# Substitutions in an antibody Fv modelled against a YxiE-like universal stress protein

A methionine on a helix of the target, the universal stress protein YxiE-like from Ascidiacea, marked the site studied here. The target sequence was: MKVLVAVDPSNIAEGAFDWYIKNVHQPDNEIVVCHQAEQPKLPTLGHGGAFPAEEIARIMTEHNKTLADLENQYTMKSKQAKKSKVVVETTEGKPGQAIVKLAEKSQVDLIVMGTRGQGAIRRTILGSVSDYVLHHTKIPVLICHG

The starting antibody Fv was: VH: EVQLQESGAELMKPGASVKISCKATGYTSRLYSLEWIKQRPGHSLEWIGEIYLKLGVAYYNEKVKGKVTFTADASSNTAYMQLSSLTSEDSAVYYCARGKYPFAYWGQGTTLTVSS VL: DIELTQSPATLSVTPGDSVSLSCRASQSEENSFHWYQQKSHESPRLLIKYALNLESGIPSRFSGSGSGTDFTLSINSVETEDFGVYFCQQRDRNRITFGGGTKLDIK

A model of the two together, with the target as the first chain:
């Protein structure tokens, strides 16, 4: 079975990964651990001025550091699986769309994700990413509560 | 998958300028940089700097201040590095690499020879 | 500024020997520490990412260890295809730094 596990820096995402490993994972399963980040918001140019290249570089460096830390975390955690791949990238579009696209391209049999991600509104049962994925694919989706 | 194809070897005279290219395929994010790395014969790898292809934003190692200029053509996913006022110290292999850590994707290298 | 000091500069071994290559960083940044191999006339190849994690397709005789400022690349039972130069890499804020390299030569 091929499984995509969608993650982010949140404890909920880590709990979903851990729950999959403990309760669902089989030795011959192949896993794709996926994070599809939104592009960081760049400052717009004000009247009469150009935006400093240094500040754009700083924003991009911090964004890329966050992705590198996440990739390291799940590269280490996914050693528990014989066949694993970690895909951490920034999407041109929305994260949910990118997750569904990767899941379909990779021909996964199951998508695993948490109920909420980083920055989700606590009043909602599902975050916007998990809600989108659930409604935009025929692939079975396993939602783990935090 | 990312593939990086660099321009061919260059033989140049001192004082000239040269422009080396790196074309990326499979590289779709505006937030990943292309990194430039210099390696002189018998020396280590030296990071020159980076450019964000889609943004055109360049960032340089202070050691190459005034020597190097990065440009990009976002529509063709091609980055360019221009070296000016060439000396024998510029004779090296120049690599491009994708800036998402770590560097899993490298170009084949462009050999620059500056001879008197 | 991060400075990476690799030692030894050259290591001469016979195939079958086990070896360790050292890299010392001036600052502790293990999440941005990597090892590369470069064979003659080739581009560098990623071996170990994030100090400890073997890149896909790299033989299991390679391993990374260390934390803080001291990192080690180990090769258990060197094979003839392993000869070449090994570089460590780390990022310091906005800068990327490579070590001086360790040349692994046949004895």
């Amino acid at each position: 079975m091929k499984v995509l596990v969608a993650v982010d820096p949140s404890n909920i995402a880590e709990g979903a990964f851990d729950w999959y490993i403990k309760n669902v994972h089989q030795p011959d399963n192949e896993i794709v651990v996926c994070h599809q980040a939104e592009q960081p918001k760049l400052p717009t140019l004000g009247h009469g001025g150009a935006f400093p290249a240094e500040e754009i570089a700083r924003i991009m460096t911090e964004h890329n550091k966050t992705l590198a830390d996440l990739e390291n975390q799940y590269t280490m955690k996914s050693k528990q699986a014989k066949k694993s791949k970690v895909v951490v990238e920034t999407t041109e579009g929305k994260p949910g769309q990118a997750i569904v696209k990767l899941a379909e391209k990779s021909q996964v049999d199951l998508i695993v994700m948490g109920t909420r991600g980083q920055g989700a509104i606590r009043r909602t049962i599902l975050g916007s990413v998990s809600d989108y994925v659930l409604h935009h694919t025929k692939i079975p989706v396993l939602i783990c509560h935090g | 998958e990312v593939q990086l194809q660099e321009s061919g070897a260059e033989l140049m005279k001192p004082g000239a300028s040269v422009k080396i290219s790196c074309k990326a395929t499979g590289y779709t994010s505006r937030l990943y940089s292309l990194e430039w790395i210099k390696q002189r014969p018998g020396h280590s790898l030296e990071w020159i700097g980076e450019i964000y292809l889609k943004l055109g934003v360049a960032y340089y190692n202070e050691k190459v201040k005034g020597k190097v200029t990065f440009t990009a053509d976002a529509s063709s996913n091609t980055a360019y590095m221009q070296l000016s006022s060439l000396t024998s110290e510029d004779s090296a292999v120049y690599y491009c690499a994708r800036g998402k850590y770590p560097f899993a994707y490298w170009g084949q290298g462009t050999t620059l020879t500056v001879s008197s | 500024d991060i400075e990476l000091t690799q030692s030894p500069a050259t290591l001469s071994v016979t195939p079958g020997d086990s070896v360790s290559l050292s890299c010392r960083a001036s600052q502790s940044e293990e999440n941005s520490f990597h090892w590369y191999q470069q064979k003659s006339h080739e581009s560098p190849r990623l071996l170990i990412k994030y100090a400890l994690n073997l890149e896909s397709g790299i033989p299991s005789r390679f391993s990374g260890s260390g934390s803080g400022t001291d990192f080690t690349l180990s090769i258990n039972s060197v094979e003839t295809e392993d000869f070449g130069v090994y570089f460590c890499q780390q990022r310091d804020r906005n800068r990327i730094t490579f070590g001086g390299g360790t040349k692994l030569d046949i004895k």

Nothing was measured in the laboratory: all structures were computed, and each effect was judged from the predicted interface. Residues were numbered sequentially along each chain, not by an antibody convention. Binder residues are labelled heavy or light.

In the starting model, heavy CDR-H2 covered target Met60 and its nonpolar neighbours, while the light chain met a more polar helical stretch around target Asn72. Each step modified the parent, meaning the best design so far.

## 1. Heavy Ser29Arg and Leu31Tyr

In CDR-H1, heavy Ser29 grazed target Glu92, and heavy Leu31 lay against target Gln39, Pro40, Met60 and Thr90. When both substitutions entered the parent, predicted binding held steady, and neither was kept.

Heavy Arg29 reached target Glu89 and the Thr90 backbone, while heavy Tyr31 retained the leucine's contacts and hydrogen-bonded to target Gln39. Light Asn31 lost its bond to target Asn72, which may have offset these gains.

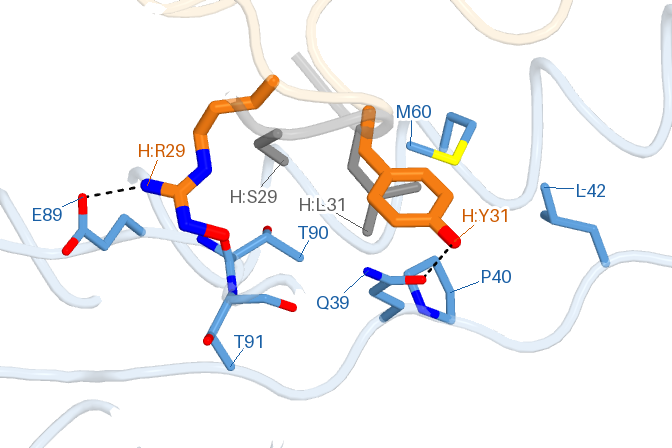
Heavy Ser29Arg and Leu31Tyr near target Gln39, Met60 and Thr90, with old side chains gray, new ones orange and target residues blue. Dashes in these pictures mark polar contacts in a single prediction; the text goes by what most predictions agree on, which may be fewer bonds.

## 2. Heavy Tyr32Gln and Tyr101Ala

Heavy Tyr32 in CDR-H1 touched target Glu89 and hydrogen-bonded to the Thr90 backbone, while heavy Tyr101 in CDR-H3 skimmed target Asn64 and Ala68. For this pair, predicted binding was lower, and the parent stood.

The variant could not be placed reliably. Removing two rings probably cost contact surface, although their effects were not separated.

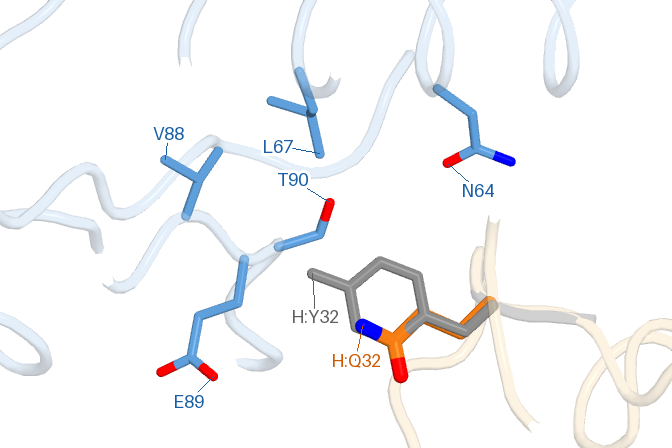
Heavy Tyr32Gln, overlaid on the parent's pose, near target Glu89 and Thr90.

## 3. Heavy Tyr52Met and light Asn53Tyr

Heavy Tyr52 in CDR-H2 rested on target Met60. Light Asn53 in CDR-L2 hydrogen-bonded to target Asn72 and Lys79 and touched Thr75. For this binder, the substitutions were predicted to hinder binding and were discarded.

No dependable pose emerged. Either losing a flat ring or replacing a compact amide with a bulky side chain could have been responsible.

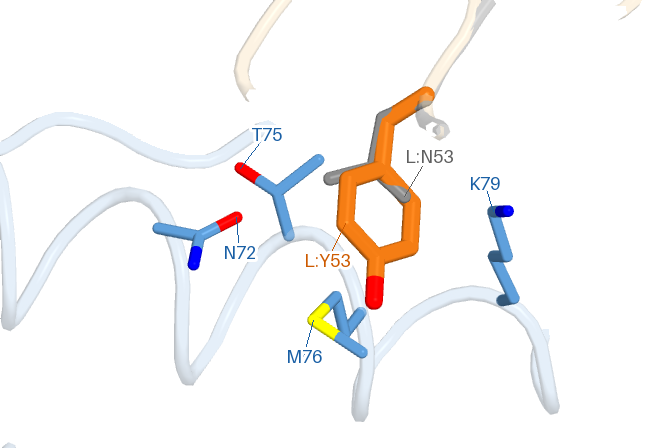
Light Asn53Tyr, overlaid on the parent's pose, near target Asn72, Thr75 and Lys79.

## 4. Heavy Pro102Tyr

Heavy Pro102 in CDR-H3 had no lasting contact with the target. When tyrosine was introduced, predicted binding was improved, and the variant became the parent.

Heavy Tyr102 hydrogen-bonded to target Glu71, presumably because its long side chain brought a hydroxyl donor to a carboxylate that proline could not engage. Elsewhere, light Arg93 gained a salt bridge with target Glu62, while light Asn31 and Asn53 lost their bonds to target Asn72.

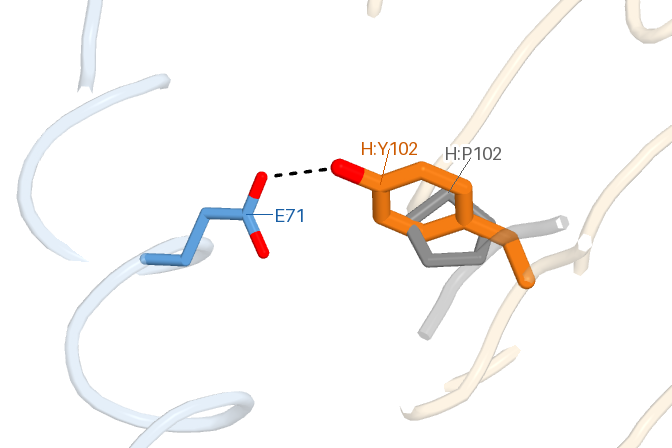
Heavy Pro102Tyr beside target Glu71.

## 5. Heavy Tyr101Phe and light Asn53Phe

Heavy Tyr101 now lay along target Asn64, Lys65 and Ala68, and light Asn53 touched target Thr75 and bonded to Lys79. With phenylalanine at both positions, predicted binding declined sharply, and the parent was retained.

The model gave no trustworthy arrangement. Both substitutions removed hydrogen-bonding groups that plausibly suited this polar surface, but neither could be blamed alone.

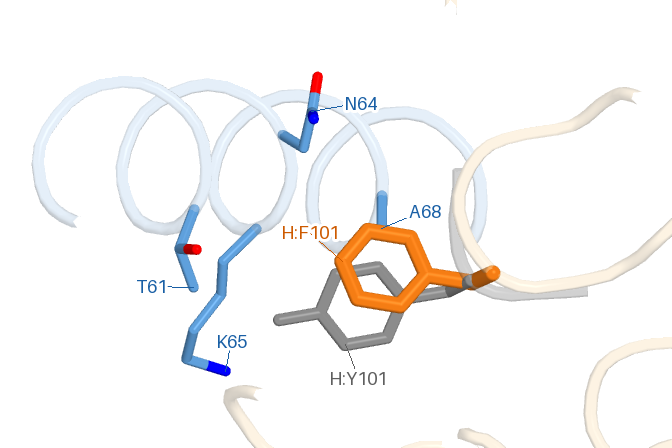
Heavy Tyr101Phe near target Asn64, Lys65 and Ala68.

## 6. Heavy Leu55Ile and Tyr101Lys

Heavy Leu55 in CDR-H2 met target Leu42, while heavy Tyr101 covered target Asn64, Lys65 and Ala68. For these substitutions, computed binding was much lower, and both were dropped.

The new contacts were uncertain. Lysine may have brought an unfavourable charge near target Lys65 while removing the ring, and isoleucine's different branching may have fitted target Leu42 poorly.

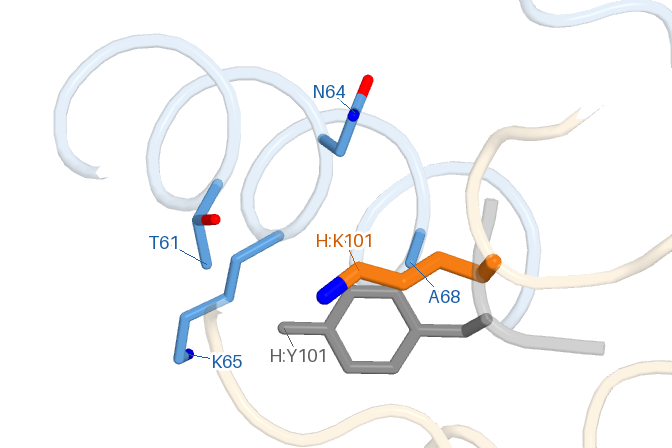
Heavy Tyr101Lys near target Thr61, Asn64, Lys65 and Ala68.

## 7. Heavy Thr28Ser

Heavy Thr28 in CDR-H1 made only glancing contact with target Glu92. For this binder, serine was predicted to be binding-neutral and was not adopted.

Heavy Ser28 touched the same residue just as lightly, although heavy Arg30 lost a hydrogen bond to target Gln39. The threonine methyl group apparently contributed little at this edge.

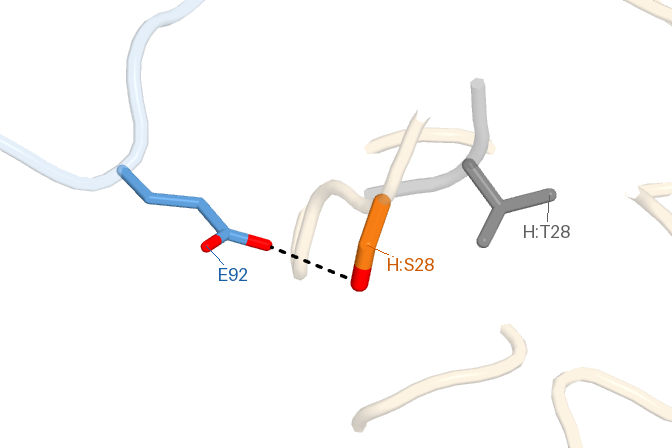
Heavy Thr28Ser beside target Glu92.

## 8. Heavy Leu31Ala and Tyr32Asn

Heavy Leu31 still contacted target Gln39, Pro40, Met60 and Thr90, whereas heavy Tyr32 no longer had a stable partner. When both were made smaller, modelled binding was improved, and the pair was carried forward.

Heavy Ala31 kept the contact with target Thr90, and its backbone hydrogen-bonded to target Asn64. Heavy Asn32 made no consistent contact. Reduced bulk may have let the loop's main chain approach the helix, though neither substitution was tested alone.

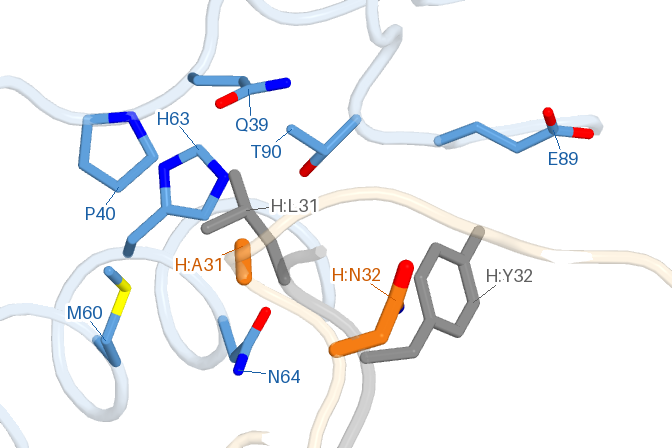
Heavy Leu31Ala and Tyr32Asn near target Met60, Asn64 and Thr90.

## 9. Heavy Tyr27Leu and light Arg93Tyr

Heavy Tyr27 in CDR-H1 leaned on target Glu92. Light Arg93 in CDR-L3 formed a salt bridge with target Glu62 and touched Thr61 and the like-charged Lys65. When both substitutions entered the parent, predicted binding declined steeply, and they were rejected.

The pose shifted: light Tyr93 met target Gln97, and heavy Leu27 had no regular contact. Heavy Arg30 and Ala31 lost their hydrogen bonds, and heavy Tyr101 left target Ala68. Losing the salt bridge, the heavy-chain ring or both may have freed the binder to move.

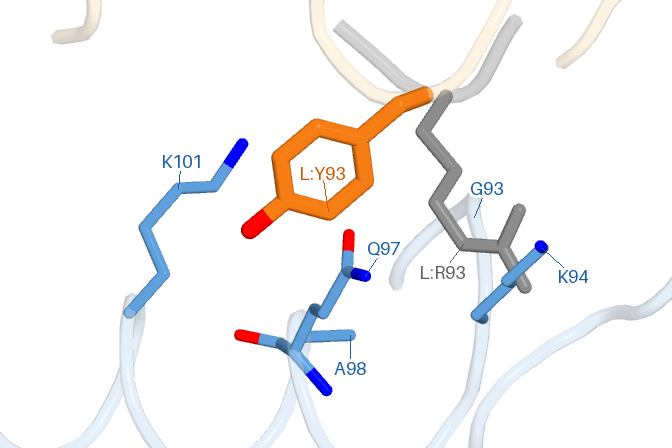
Light Arg93Tyr, with the parent overlaid on the variant's pose, near target Lys94, Gln97 and Lys101.

## 10. Light Asn53Tyr

In this parent, light Asn53 again hydrogen-bonded to target Asn72 and touched Thr75. For the single substitution, predicted binding was far lower, so asparagine stayed.

The binder adopted a different pose, with light Tyr53 against target Ala53 and Ile56. Together with steps 3 and 5, this suggested that an aromatic ring fitted poorly where the small amide had sat.

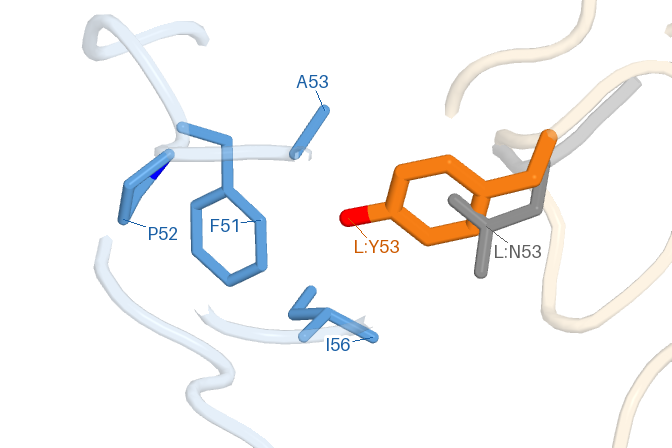
Light Asn53Tyr, with the parent overlaid on the variant's pose, near target Ala53 and Ile56.

## 11. Heavy Tyr52Asn and Val57Tyr

In CDR-H2, heavy Tyr52 covered target Ala57 and Met60, and heavy Val57 met target Ala53 and Ile56. For this binder, the pair was predicted to hinder binding severely and was set aside.

No reliable complex was obtained. Asparagine may have been too small and polar for this hydrophobic patch, or tyrosine too large for the valine's place.

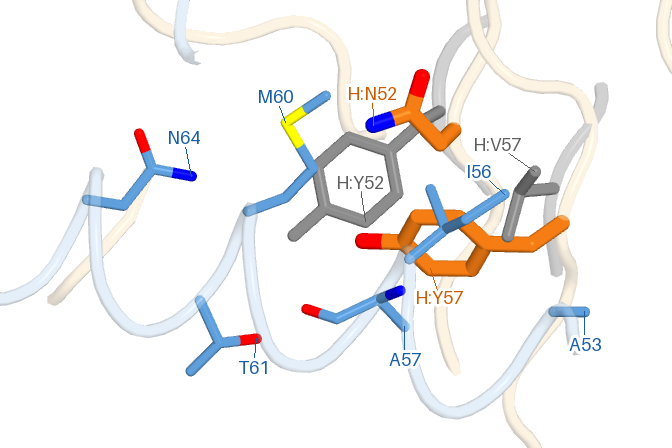
Heavy Tyr52Asn and Val57Tyr, overlaid on the parent's pose, near target Ala53, Ile56, Ala57 and Met60.

## 12. Heavy Tyr52His

This step changed only heavy Tyr52, the ring over target Ala57 and Met60. When histidine was introduced, predicted binding was greatly weakened, and the parent remained.

The binder's placement was unresolved. A smaller, more polar ring was probably a poor partner for these nonpolar side chains.

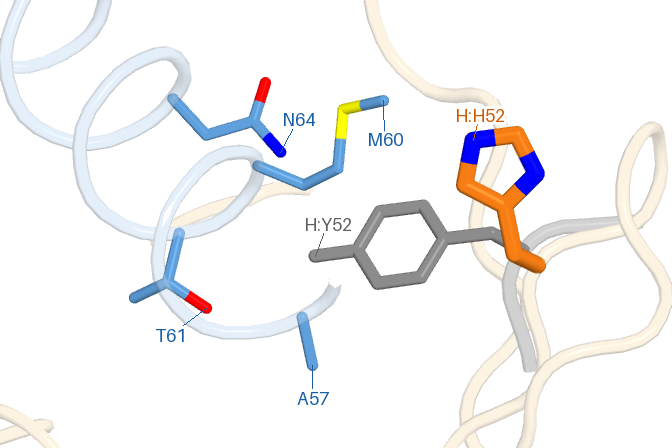
Heavy Tyr52His, overlaid on the parent's pose, near target Ala57 and Met60.

## 13. Heavy Tyr52Phe and light Asn31Thr

Heavy Tyr52 sat on target Ala57 and Met60, while light Asn31 in CDR-L1 only brushed target Asn72. With both substitutions, predicted binding improved, and the variant became the parent.

Heavy Phe52 kept both contacts, and light Thr31 had no stable partner. Light Tyr50 gained contact with target Asp69, while heavy Ala31 and Tyr59 lost contact with target Thr90 and Ala57, respectively. Given the methionine, asparagine and histidine variants, heavy position 52 appeared to favour a six-membered ring without needing the hydroxyl. The gain could not be assigned to either substitution alone.

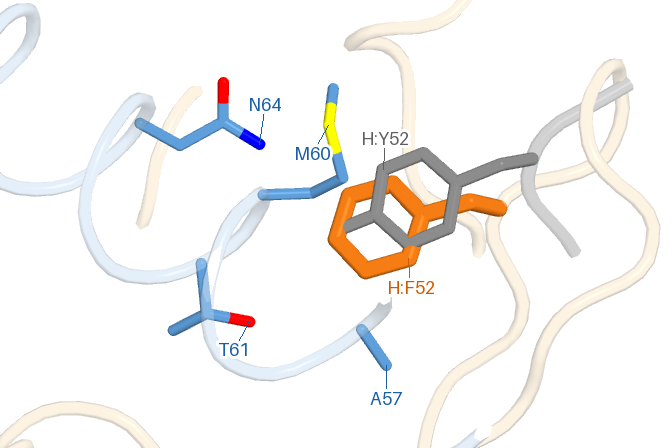
Heavy Tyr52Phe near target Ala57 and Met60.

## 14. Heavy Tyr101Thr and light Tyr50Asp

Heavy Tyr101 contacted target Lys65 and Ala68. Light Tyr50 in CDR-L2 spanned target Ala68, Asp69 and Asn72, hydrogen-bonding to the aspartate's side chain and backbone. For this pair, computed binding was much lower, and the parent was kept.

Heavy Thr101 retained only target Lys65, and light Asp50 only target Asn72. Light Arg93 lost its salt bridge, and added heavy-chain contacts with target Leu67, Thr90 and Glu92 did not compensate. Reduced helix coverage and a negative charge near target Asp69 were plausible causes.

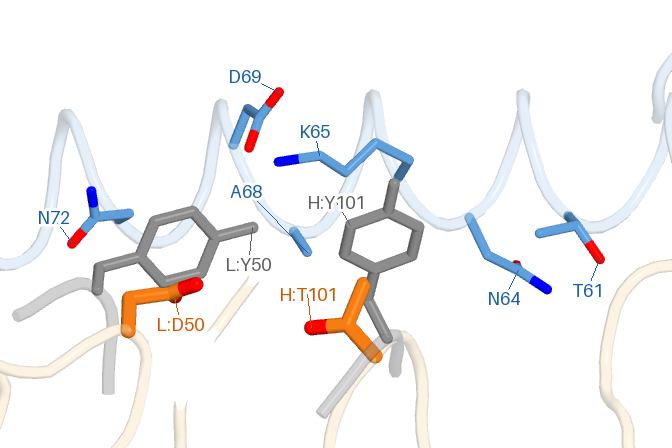
Heavy Tyr101Thr and light Tyr50Asp near target Lys65, Ala68, Asp69 and Asn72.

## The resulting design and the target's preferences

The best design came from step 13 and was predicted to bind far better than the start, with a confidently modelled interface. It carried heavy Leu31Ala, Tyr32Asn, Tyr52Phe and Pro102Tyr, plus light Asn31Thr. Its sequence was: VH: EVQLQESGAELMKPGASVKISCKATGYTSRANSLEWIKQRPGHSLEWIGEIFLKLGVAYYNEKVKGKVTFTADASSNTAYMQLSSLTSEDSAVYYCARGKYYFAYWGQGTTLTVSS VL: DIELTQSPATLSVTPGDSVSLSCRASQSEETSFHWYQQKSHESPRLLIKYALNLESGIPSRFSGSGSGTDFTLSINSVETEDFGVYFCQQRDRNRITFGGGTKLDIK

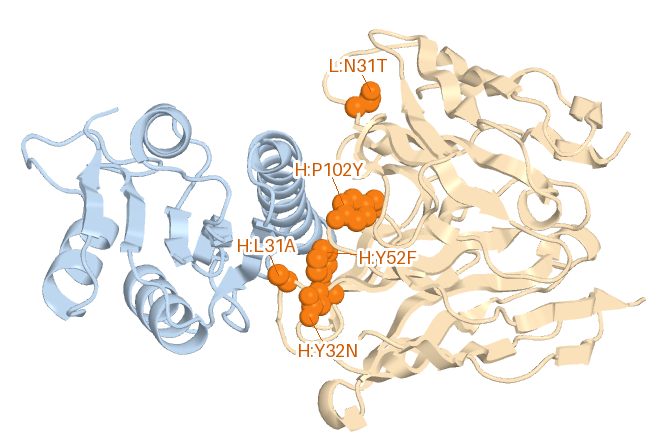
The final complex, with the target pale blue, the binder pale orange and side chains differing from the start as orange spheres.

The predictions favoured nonpolar cover for target Leu42, Ala53, Ile56, Ala57 and Met60, supplied by a phenyl ring at heavy 52 and aliphatic side chains at heavy 55 and 57. Smaller residues at heavy 31 and 32 were favoured as a pair, with the backbone bonding to target Asn64.

Along the polar helical surface, they favoured tyrosines: heavy 101 over target Lys65 and Ala68, heavy 102 bonded to target Glu71, and light 50 bonded to target Asp69. Heavy Lys100 and light Arg93 supplied positive charges for target Glu71 and Glu62, respectively, and a compact amide at light 53 suited target Asn72.

The clearest changes to avoid were tyrosine at light 53 and histidine at heavy 52, each tested alone. Replacing heavy Tyr101, light Tyr50 or light Arg93 was also disfavoured in the predictions, although that evidence came only from paired substitutions.